# Changing a nanobody against a nuclease

The target is a nuclease, possibly a single domain of it: MRESKIERDFCKYATKSGCIAYKFSSPARRGVPDRLIVCPNGVSFFIEFKNETGNLSVMQLREIQKLRDRGQRVYVCDHKGQAETILDLELTGAV

The starting binder is a nanobody (VHH) of 113 residues: QVQLQESGGGLVQAGGSLRLSCAASGNISLLPIMGWYRQAPGKEREFVAAINRSGSTLYADSVKGRFTISRDNAKNTVYLQMNSLKPEDTAVYYCASNYGAYWGQGTQVTVSS

This is the structural model for those sequences.
Amino acid sequence: MRESKIERDFCKYATKSGCIAYKFSSPARRGVPDRLIVCPNGVSFFIEFKNETGNLSVMQLREIQKLRDRGQRVYVCDHKGQAETILDLELTGAV
Amino acid sequence: QVQLQESGGGLVQAGGSLRLSCAASGNISLLPIMGWYRQAPGKEREFVAAINRSGSTLYADSVKGRFTISRDNAKNTVYLQMNSLKPEDTAVYYCASNYGAYWGQGTQVTVSS
Repeated sequence: MRESKIERDFCKYATKSGCIAYKFSSPARRGVPDRLIVCPNGVSFFIEFKNETGNLSVMQLREIQKLRDRGQRVYVCDHKGQAETILDLELTGAV
Repeated sequence: QVQLQESGGGLVQAGGSLRLSCAASGNISLLPIMGWYRQAPGKEREFVAAINRSGSTLYADSVKGRFTISRDNAKNTVYLQMNSLKPEDTAVYYCASNYGAYWGQGTQVTVSS
């Protein structure tokens, strides 16, 4: 419930900021992050939304590490302000 | 897995200063974004400040000009210098990493009038 509201609100914020918040899935792979955020000037990153008490599953941890090993930024958030802060700092181009 | 350890909280009089520290440890490289959040009794946890790897910062309007976030990348540590403290700054302050939804245990800051 809270994760669904947080994700929904973040996607609106990302769109308002000039980004596209794609729902991300891979038919053959479990544990991929919830969203791929594609922003102006070549900025992109993945974001996973969890509830306050949720831990990442083993499959999620493995997939996130694979993406990070390939230079991808993957964030995990359980708080709306946290997600918006990530986007704002990513858009500075200094990440 | 990442562990976050906050320190530096305490009791201080209005107008005073405190410096919070958050050391990140575990199987990690340099964290791209670290930040501080706070939660006062009966309120939701709110954003305070964040900093990325290159030193770009973001602050909540309520703390701009009074709080300064910084980081020491060699120590994987982030700091929050809190000046001109007000009673409304009283809260539990949490350090956050966005690389696994990790939060520290929190450190209490109490500002008396």

The site combines target helices (Arg68, Gln82, Thr85, Ile86, Asp88, Leu89), a strand (Tyr75, Val76) and loops (His79, Ala94). The binder starts with CDR3 against Arg68, the strand and Gln82, CDR1 against Tyr75, Ile86 and Leu89, and CDR2 against Thr85, Asp88 and Ala94. Its framework reaches Asp78, His79, Gln82 and Thr85.

All structures and binding effects here come from computation, not measurement. Numbering runs sequentially along each chain, without an antibody scheme. Every change is made in the binder, on the best design so far.

## 1. p.Ser56Phe and p.Asn98Met

Ser56 in CDR2 grazes target Leu89, Thr92 and Ala94. Asn98 in CDR3 lies against target Tyr75, Gln82 and Ile86 and hydrogen-bonds to Gln82 and Val76. What do these changes do to binding?

Prediction: They enhance it, and both are kept.

Phe56 rests on target Leu89 and Ala94, and Met98 on Gln82, Thr85 and Ile86. Binder Tyr99 gains a backbone hydrogen bond with target Val76. Greater nonpolar coverage may help, though neither change can be credited alone.

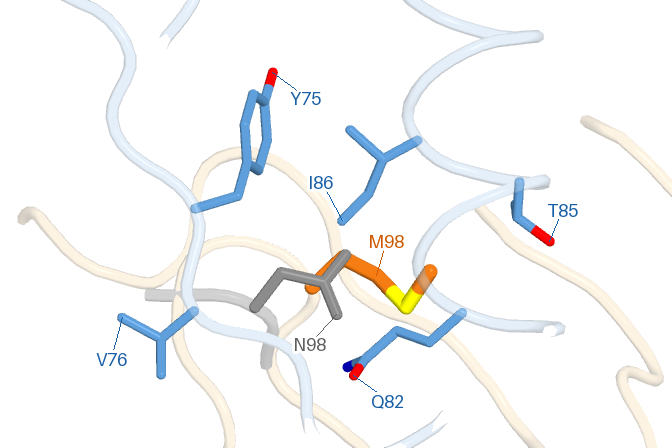
Close-up of p.Asn98Met, with the old side chain gray, the new one orange, and target Tyr75, Val76, Gln82, Thr85 and Ile86 blue. The close-ups each come from a single predicted structure, whose polar contacts are dashed; the discussion ignores those that don't recur across predictions.

## 2. p.Tyr99Ile and p.Ala101His

In CDR3, Tyr99 lies against target Arg68 and Tyr75, and Ala101 against Val76, Cys77 and Asp78. Both form backbone hydrogen bonds with Val76. Is this pair an upgrade?

Prediction: No, it's a downgrade.

No reliable pose emerges. Histidine may crowd the strand, but the two effects cannot be separated.

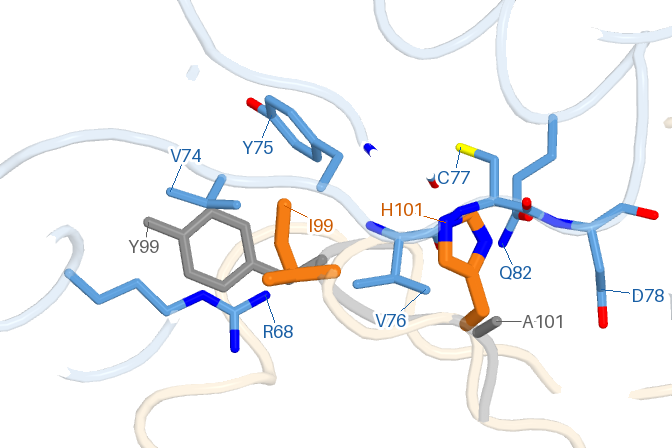
Changes p.Tyr99Ile and p.Ala101His laid onto the earlier pose, near target Arg68, Tyr75, Val76 and Asp78.

## 3. p.Tyr99His and p.Ala101Ile

The same two binder residues change, both normally bonded to target Val76. Does this variant retain less affinity?

Prediction: Yes, far less.

The binder's placement is uncertain. A smaller, polar ring and a bulky branched neighbor may together disturb the fit along the strand.

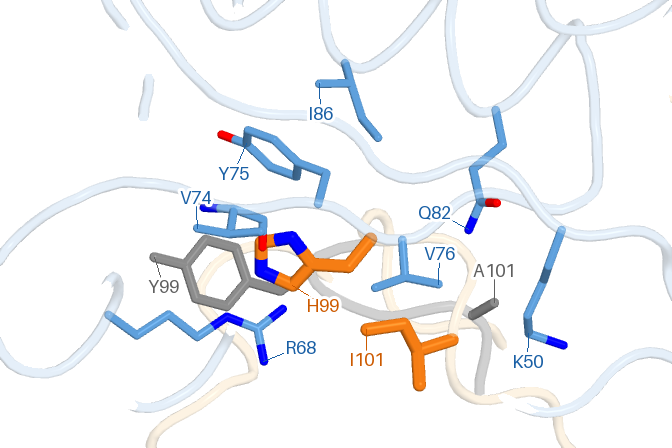
Changes p.Tyr99His and p.Ala101Ile laid onto the earlier pose, near target Arg68, Tyr75 and Val76.

## 4. p.Asn52Phe

Asn52 in CDR2 hydrogen-bonds to the backbone of target Ala94. Does phenylalanine improve, impair or maintain binding?

Prediction: It likely impairs binding.

The model finds no dependable pose. Phenylalanine adds bulk and lacks the hydrogen-bonding amide, and either could matter.

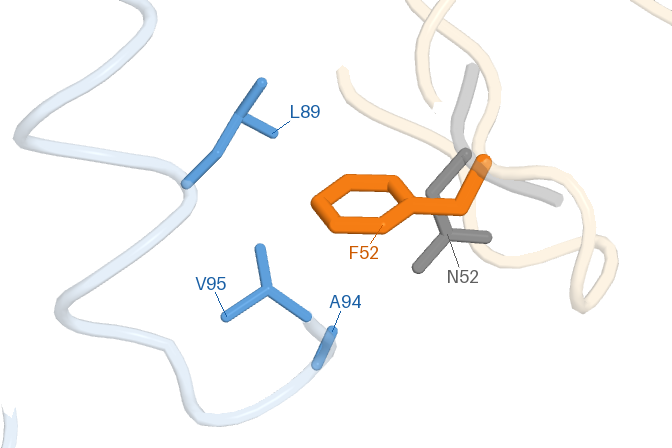
Change p.Asn52Phe with target Leu89, Ala94 and Val95.

## 5. p.Ser97Gly

Ser97 in CDR3 only brushes target Gln82. Is glycine likely to make the binder stickier?

Prediction: No, likely much less sticky.

The pose becomes unreliable, which so faint a contact does not explain. Glycine's flexibility may unsettle the base of CDR3.

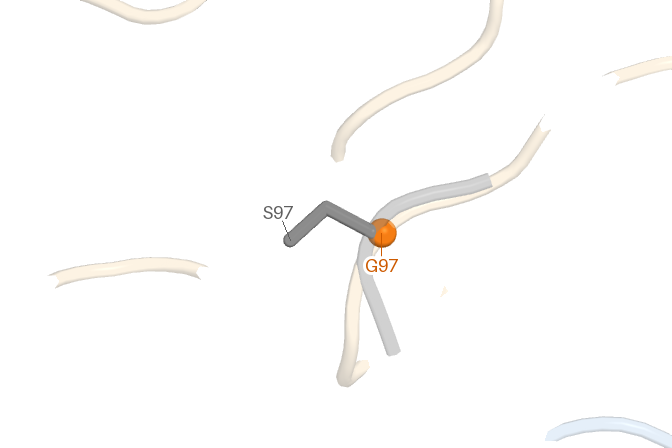
Change p.Ser97Gly laid onto the earlier pose, with no target residue close enough to draw.

## 6. p.Ile33Phe and p.Tyr99Ser

Ile33 in CDR1 meets target Tyr75, Leu89 and Val95, while Tyr99 covers Arg68 and Tyr75. What does this pair do to binding?

Prediction: It impairs binding.

No trustworthy complex results. Crowding at position 33, lost coverage at 99, or both could be responsible.

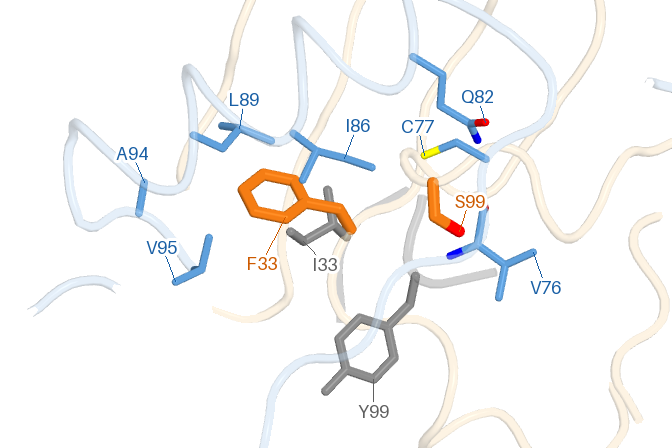
Changes p.Ile33Phe and p.Tyr99Ser laid onto the earlier pose, near target Val76, Ile86, Leu89 and Val95.

## 7. p.Leu58Tyr

Leu58 in CDR2 rests on target Leu89. Is tyrosine an upgrade?

Prediction: Yes, it's an upgrade, and it is carried forward.

Tyr58 lies against target Asp88 and Leu89 and hydrogen-bonds to Asp88. A ring with a polar tip seems to suit these neighboring acidic and nonpolar residues.

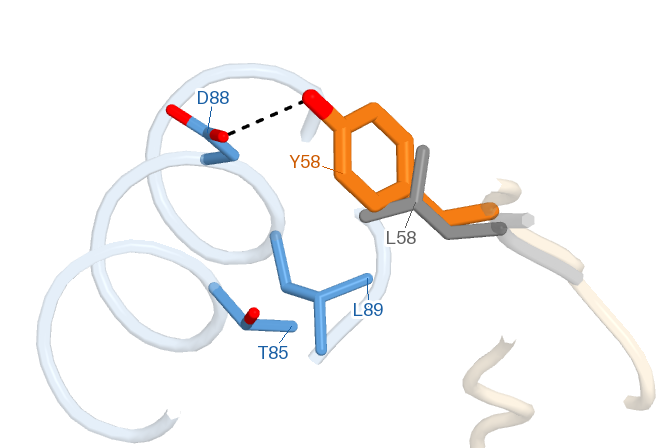
Change p.Leu58Tyr with target Thr85, Asp88 and Leu89.

## 8. p.Leu30Asp

Leu30 in CDR1 makes glancing contact with target Arg68. Does the aspartate variant retain less affinity?

Prediction: Yes, it retains less.

Asp30 makes no lasting target contact. It may bring the cost of a charge without a salt bridge in return.

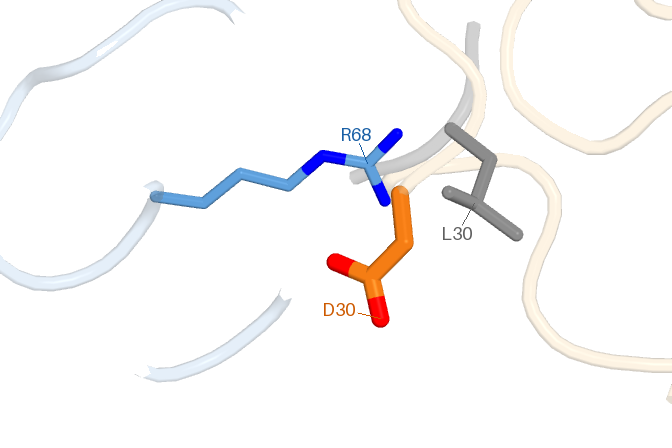
Change p.Leu30Asp with target Arg68.

## 9. p.Ile33Val and p.Ala101Ser

Ile33 contacts target Tyr75, Leu89 and Val95. Ala101 sits against target Val76 and Cys77, with a backbone bond to Val76. Does this pair improve, impair or maintain binding?

Prediction: It likely impairs binding.

Val33 only skims target Leu89, while Ser101 hydrogen-bonds to Asp78 and Gln82. The new bonds apparently do not repay the contacts lost at the two positions.

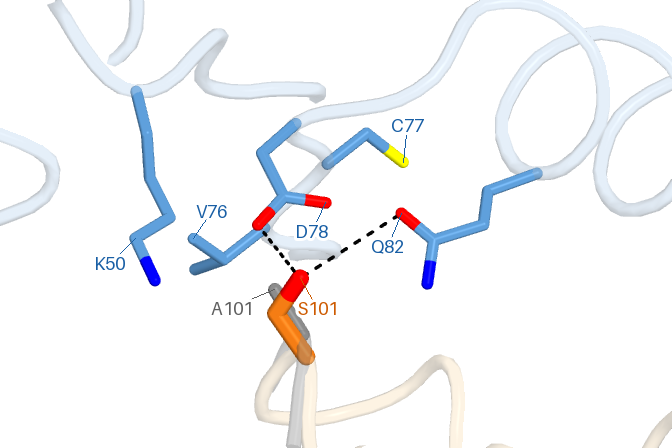
Change p.Ala101Ser with target Val76, Cys77, Asp78 and Gln82.

## 10. p.Tyr99Val

Tyr99 covers target Arg68 and Tyr75, and its backbone bonds to Arg68 and Val76. Is valine likely to make the binder stickier?

Prediction: No, likely about unchanged, so Tyr99 stays.

Val99 loses target Arg68 but keeps Tyr75 and the Val76 bond. In this design, those strand contacts appear sufficient.

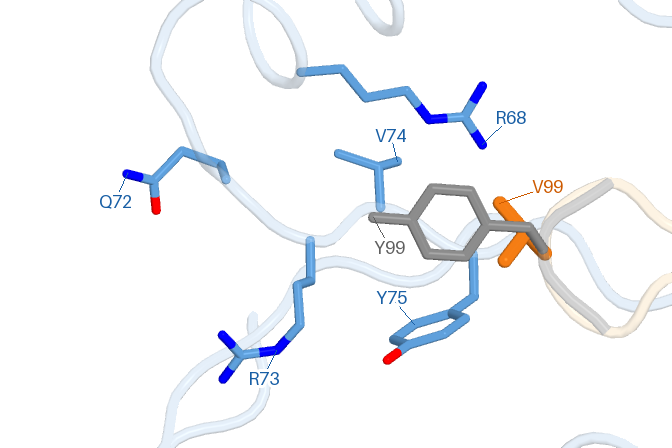
Change p.Tyr99Val with target Arg68, Arg73 and Tyr75.

## 11. p.Ala101Asp

Ala101 lies against target Val76 and Cys77 and shares a backbone bond with Val76. What does aspartate do to binding?

Prediction: It greatly enhances binding and joins the best design so far.

Asp101 forms a salt bridge with target Arg68, probably the main benefit. Binder Arg45 also pairs with target Asp78, Met98 moves from target Gln82 to Leu89, and Tyr99 reaches target Arg73. Binder Ile33 leaves target Tyr75, and Asn52 loses its bond to target Ala94.

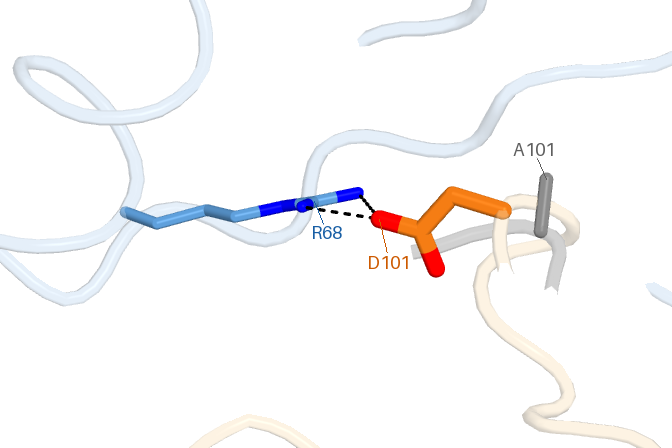
Change p.Ala101Asp with target Arg68, the old binder laid onto the new pose.

## 12. p.Gly100Glu

Gly100 in CDR3 lightly touches target Val76 and Gln82. Is glutamate an upgrade?

Prediction: No, it's a large downgrade.

Glu100 forms a salt bridge with target Arg68, but the Arg45 bridge to target Asp78 disappears, as does Met98's contact with target Leu89. The loop may need glycine's freedom, or adjacent acids may compete for one arginine.

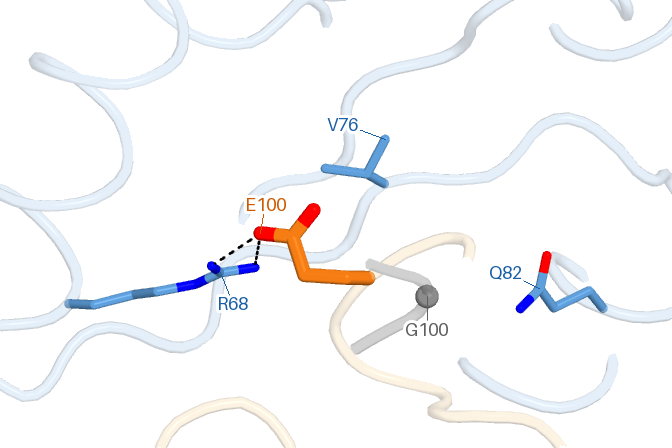
Change p.Gly100Glu with target Arg68, Val76 and Gln82.

## 13. p.Tyr58Gln and p.Asp101Glu

Tyr58 now spans target Asp88, Leu89 and Thr92, and Asp101 pairs with target Arg68. Does this variant retain less affinity?

Prediction: Yes, far less.

Gln58 hydrogen-bonds to target Asp88 without covering Leu89 or Thr92, and Glu101 keeps the salt bridge. The pose shifts: binder Ile33 gains contacts, but Met98 leaves target Leu89 and Tyr99 leaves target Arg73. The missing ring, the longer acid, or both may be at fault.

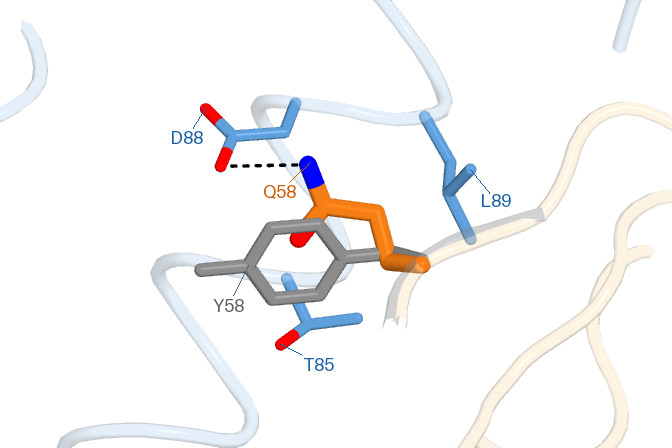
Change p.Tyr58Gln with target Thr85, Asp88 and Leu89, the old binder laid onto the new pose.

## 14. p.Tyr99Trp

Tyr99 now contacts target Arg68, Arg73 and Tyr75, with a backbone bond to Val76. Does tryptophan improve, impair or maintain binding?

Prediction: It likely impairs binding severely.

The model cannot place the binder with confidence. The broader ring may be a poor match for tyrosine's space.

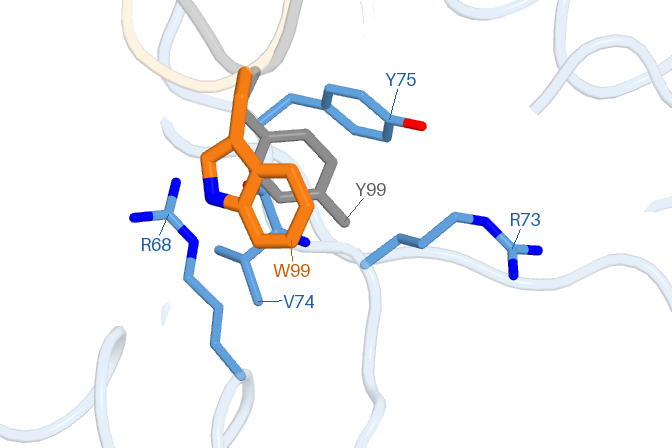
Change p.Tyr99Trp with target Arg68, Arg73 and Tyr75.

## 15. p.Tyr99Met

Methionine replaces the ring that meets target Arg68, Arg73 and Tyr75. Is it likely to make the binder stickier?

Prediction: No, likely much less sticky.

Met99 keeps target Tyr75 and the Val76 bond but loses both arginines, and binder Asn52 leaves target Val95. Valine's similar contacts sufficed earlier, which suggests that tyrosine matters more once Asp101 is present and Arg73 is within reach.

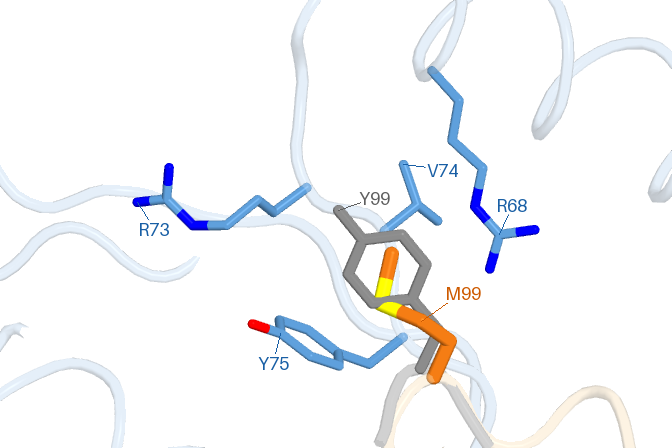
Change p.Tyr99Met with target Arg68, Arg73 and Tyr75.

## 16. p.Tyr58Leu and p.Met98Asn

Both changes restore starting residues. Tyr58 covers target Asp88, Leu89 and Thr92, and Met98 also meets Leu89. What does this pair do to binding?

Prediction: It greatly impairs binding.

No convincing pose remains. Thinner coverage of target Leu89 is a plausible cause, though each change's share is unknown.

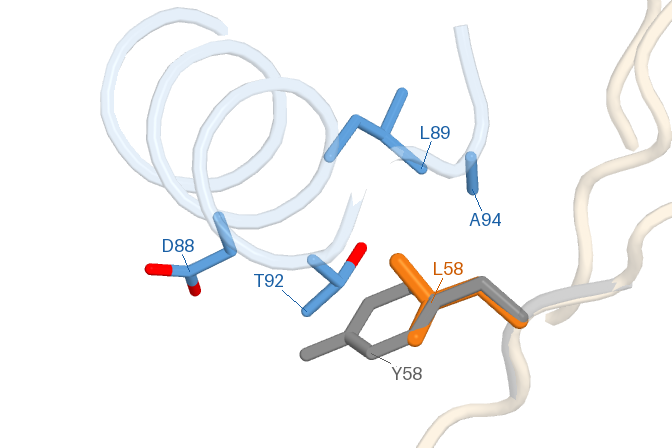
Change p.Tyr58Leu laid onto the earlier pose, with target Asp88, Leu89, Thr92 and Ala94.

## 17. p.Tyr99Phe

This change removes only the hydroxyl from the side chain touching target Arg68, Arg73 and Tyr75. Is it an upgrade?

Prediction: No, it's a large downgrade.

Phe99 keeps target Arg68, Tyr75 and the Val76 bond, but not Arg73. Binder Asn52 loses target Val95, and Tyr58 loses target Thr92. The hydroxyl may help seat the binder by extending the ring's reach to Arg73.

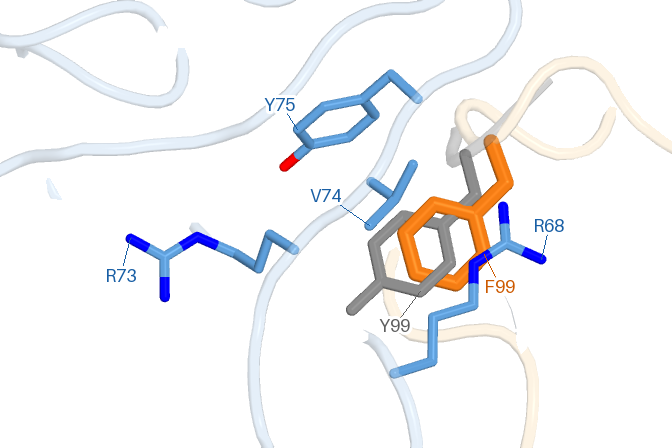
Change p.Tyr99Phe with target Arg68, Arg73 and Tyr75.

## 18. p.Ala50Ser

Ala50 in CDR2 sits against target Leu89. Does the serine variant retain less affinity?

Prediction: No, it holds more, and Ser50 is kept.

Ser50 only grazes target Leu89, so the contacts do not explain the gain.

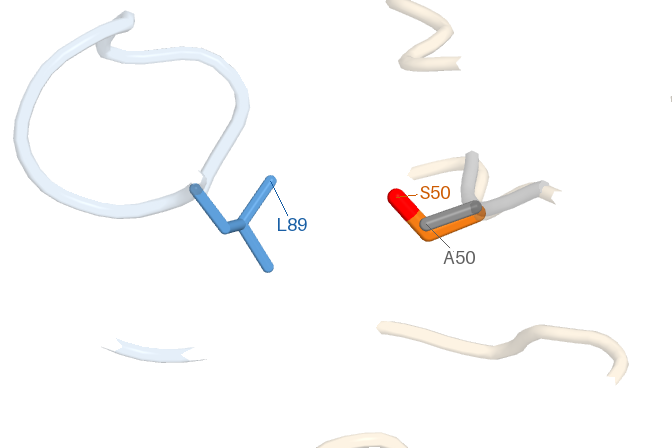
Change p.Ala50Ser with target Leu89.

## 19. p.Tyr99Trp

With Ser50 in place, Tyr99 still contacts target Arg68, Arg73 and Tyr75 and bonds to Val76. Does tryptophan here improve, impair or maintain binding?

Prediction: It likely impairs binding.

This time a pose is found. Trp99 keeps target Arg68, Tyr75 and the Val76 bond but, like methionine and phenylalanine, misses Arg73, which may account for the loss.

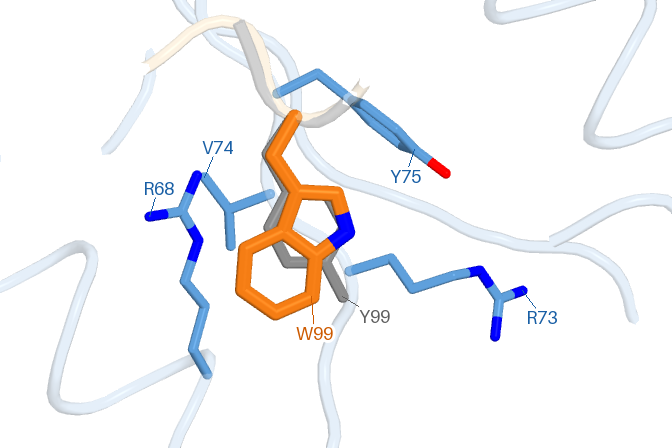
Change p.Tyr99Trp in the Ser50 design, with target Arg68, Arg73 and Tyr75.

## What this target wants

The best design overall is variant 18, carrying p.Ala50Ser, p.Ser56Phe, p.Leu58Tyr, p.Asn98Met and p.Ala101Asp. It has a confidently modelled interface and is predicted to bind far better than the start.

Its sequence is: QVQLQESGGGLVQAGGSLRLSCAASGNISLLPIMGWYRQAPGKEREFVASINRSGFTYYADSVKGRFTISRDNAKNTVYLQMNSLKPEDTAVYYCASMYGDYWGQGTQVTVSS

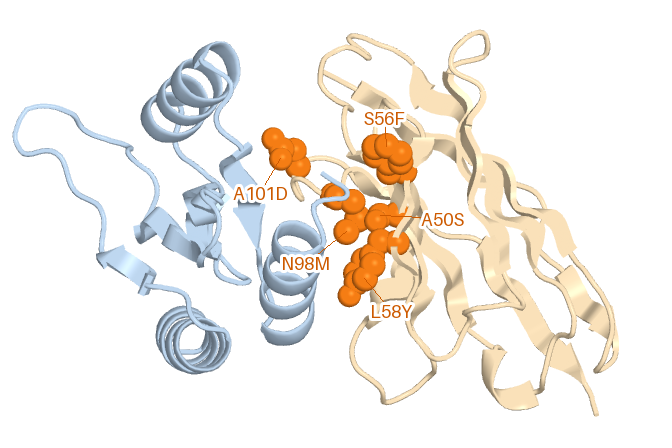
The whole final complex, with the target pale blue, the binder pale orange, and side chains that differ from the start as orange spheres.

In CDR3, the predictions favor Asp101 as a partner for target Arg68. Beside it they favor Tyr99, whose backbone pairs with target Val76 while its side chain spans Arg68, Arg73 and Tyr75.

Around target Leu89 and the chain's end, they favor broad, mostly nonpolar coverage: Tyr58 across Asp88, Leu89 and Thr92, Met98 on Leu89, and Phe56 on Ala94, though the last two are never changed alone. Polar Asn52 bonds to the target backbone at Val95, and Ser50 is preferred for unclear reasons. Binder Ile33 meets target Val95, while framework Arg45 and Phe47 rest on target His79 and Thr85.

The predictions argue against phenylalanine at binder position 52, glycine at 97, and acids at 30 or 100. With Asp101 present, they also disfavor replacing Tyr99, even with another aromatic residue. A new salt bridge or hydrogen bond appears to help only when the rest of the interface stays well seated.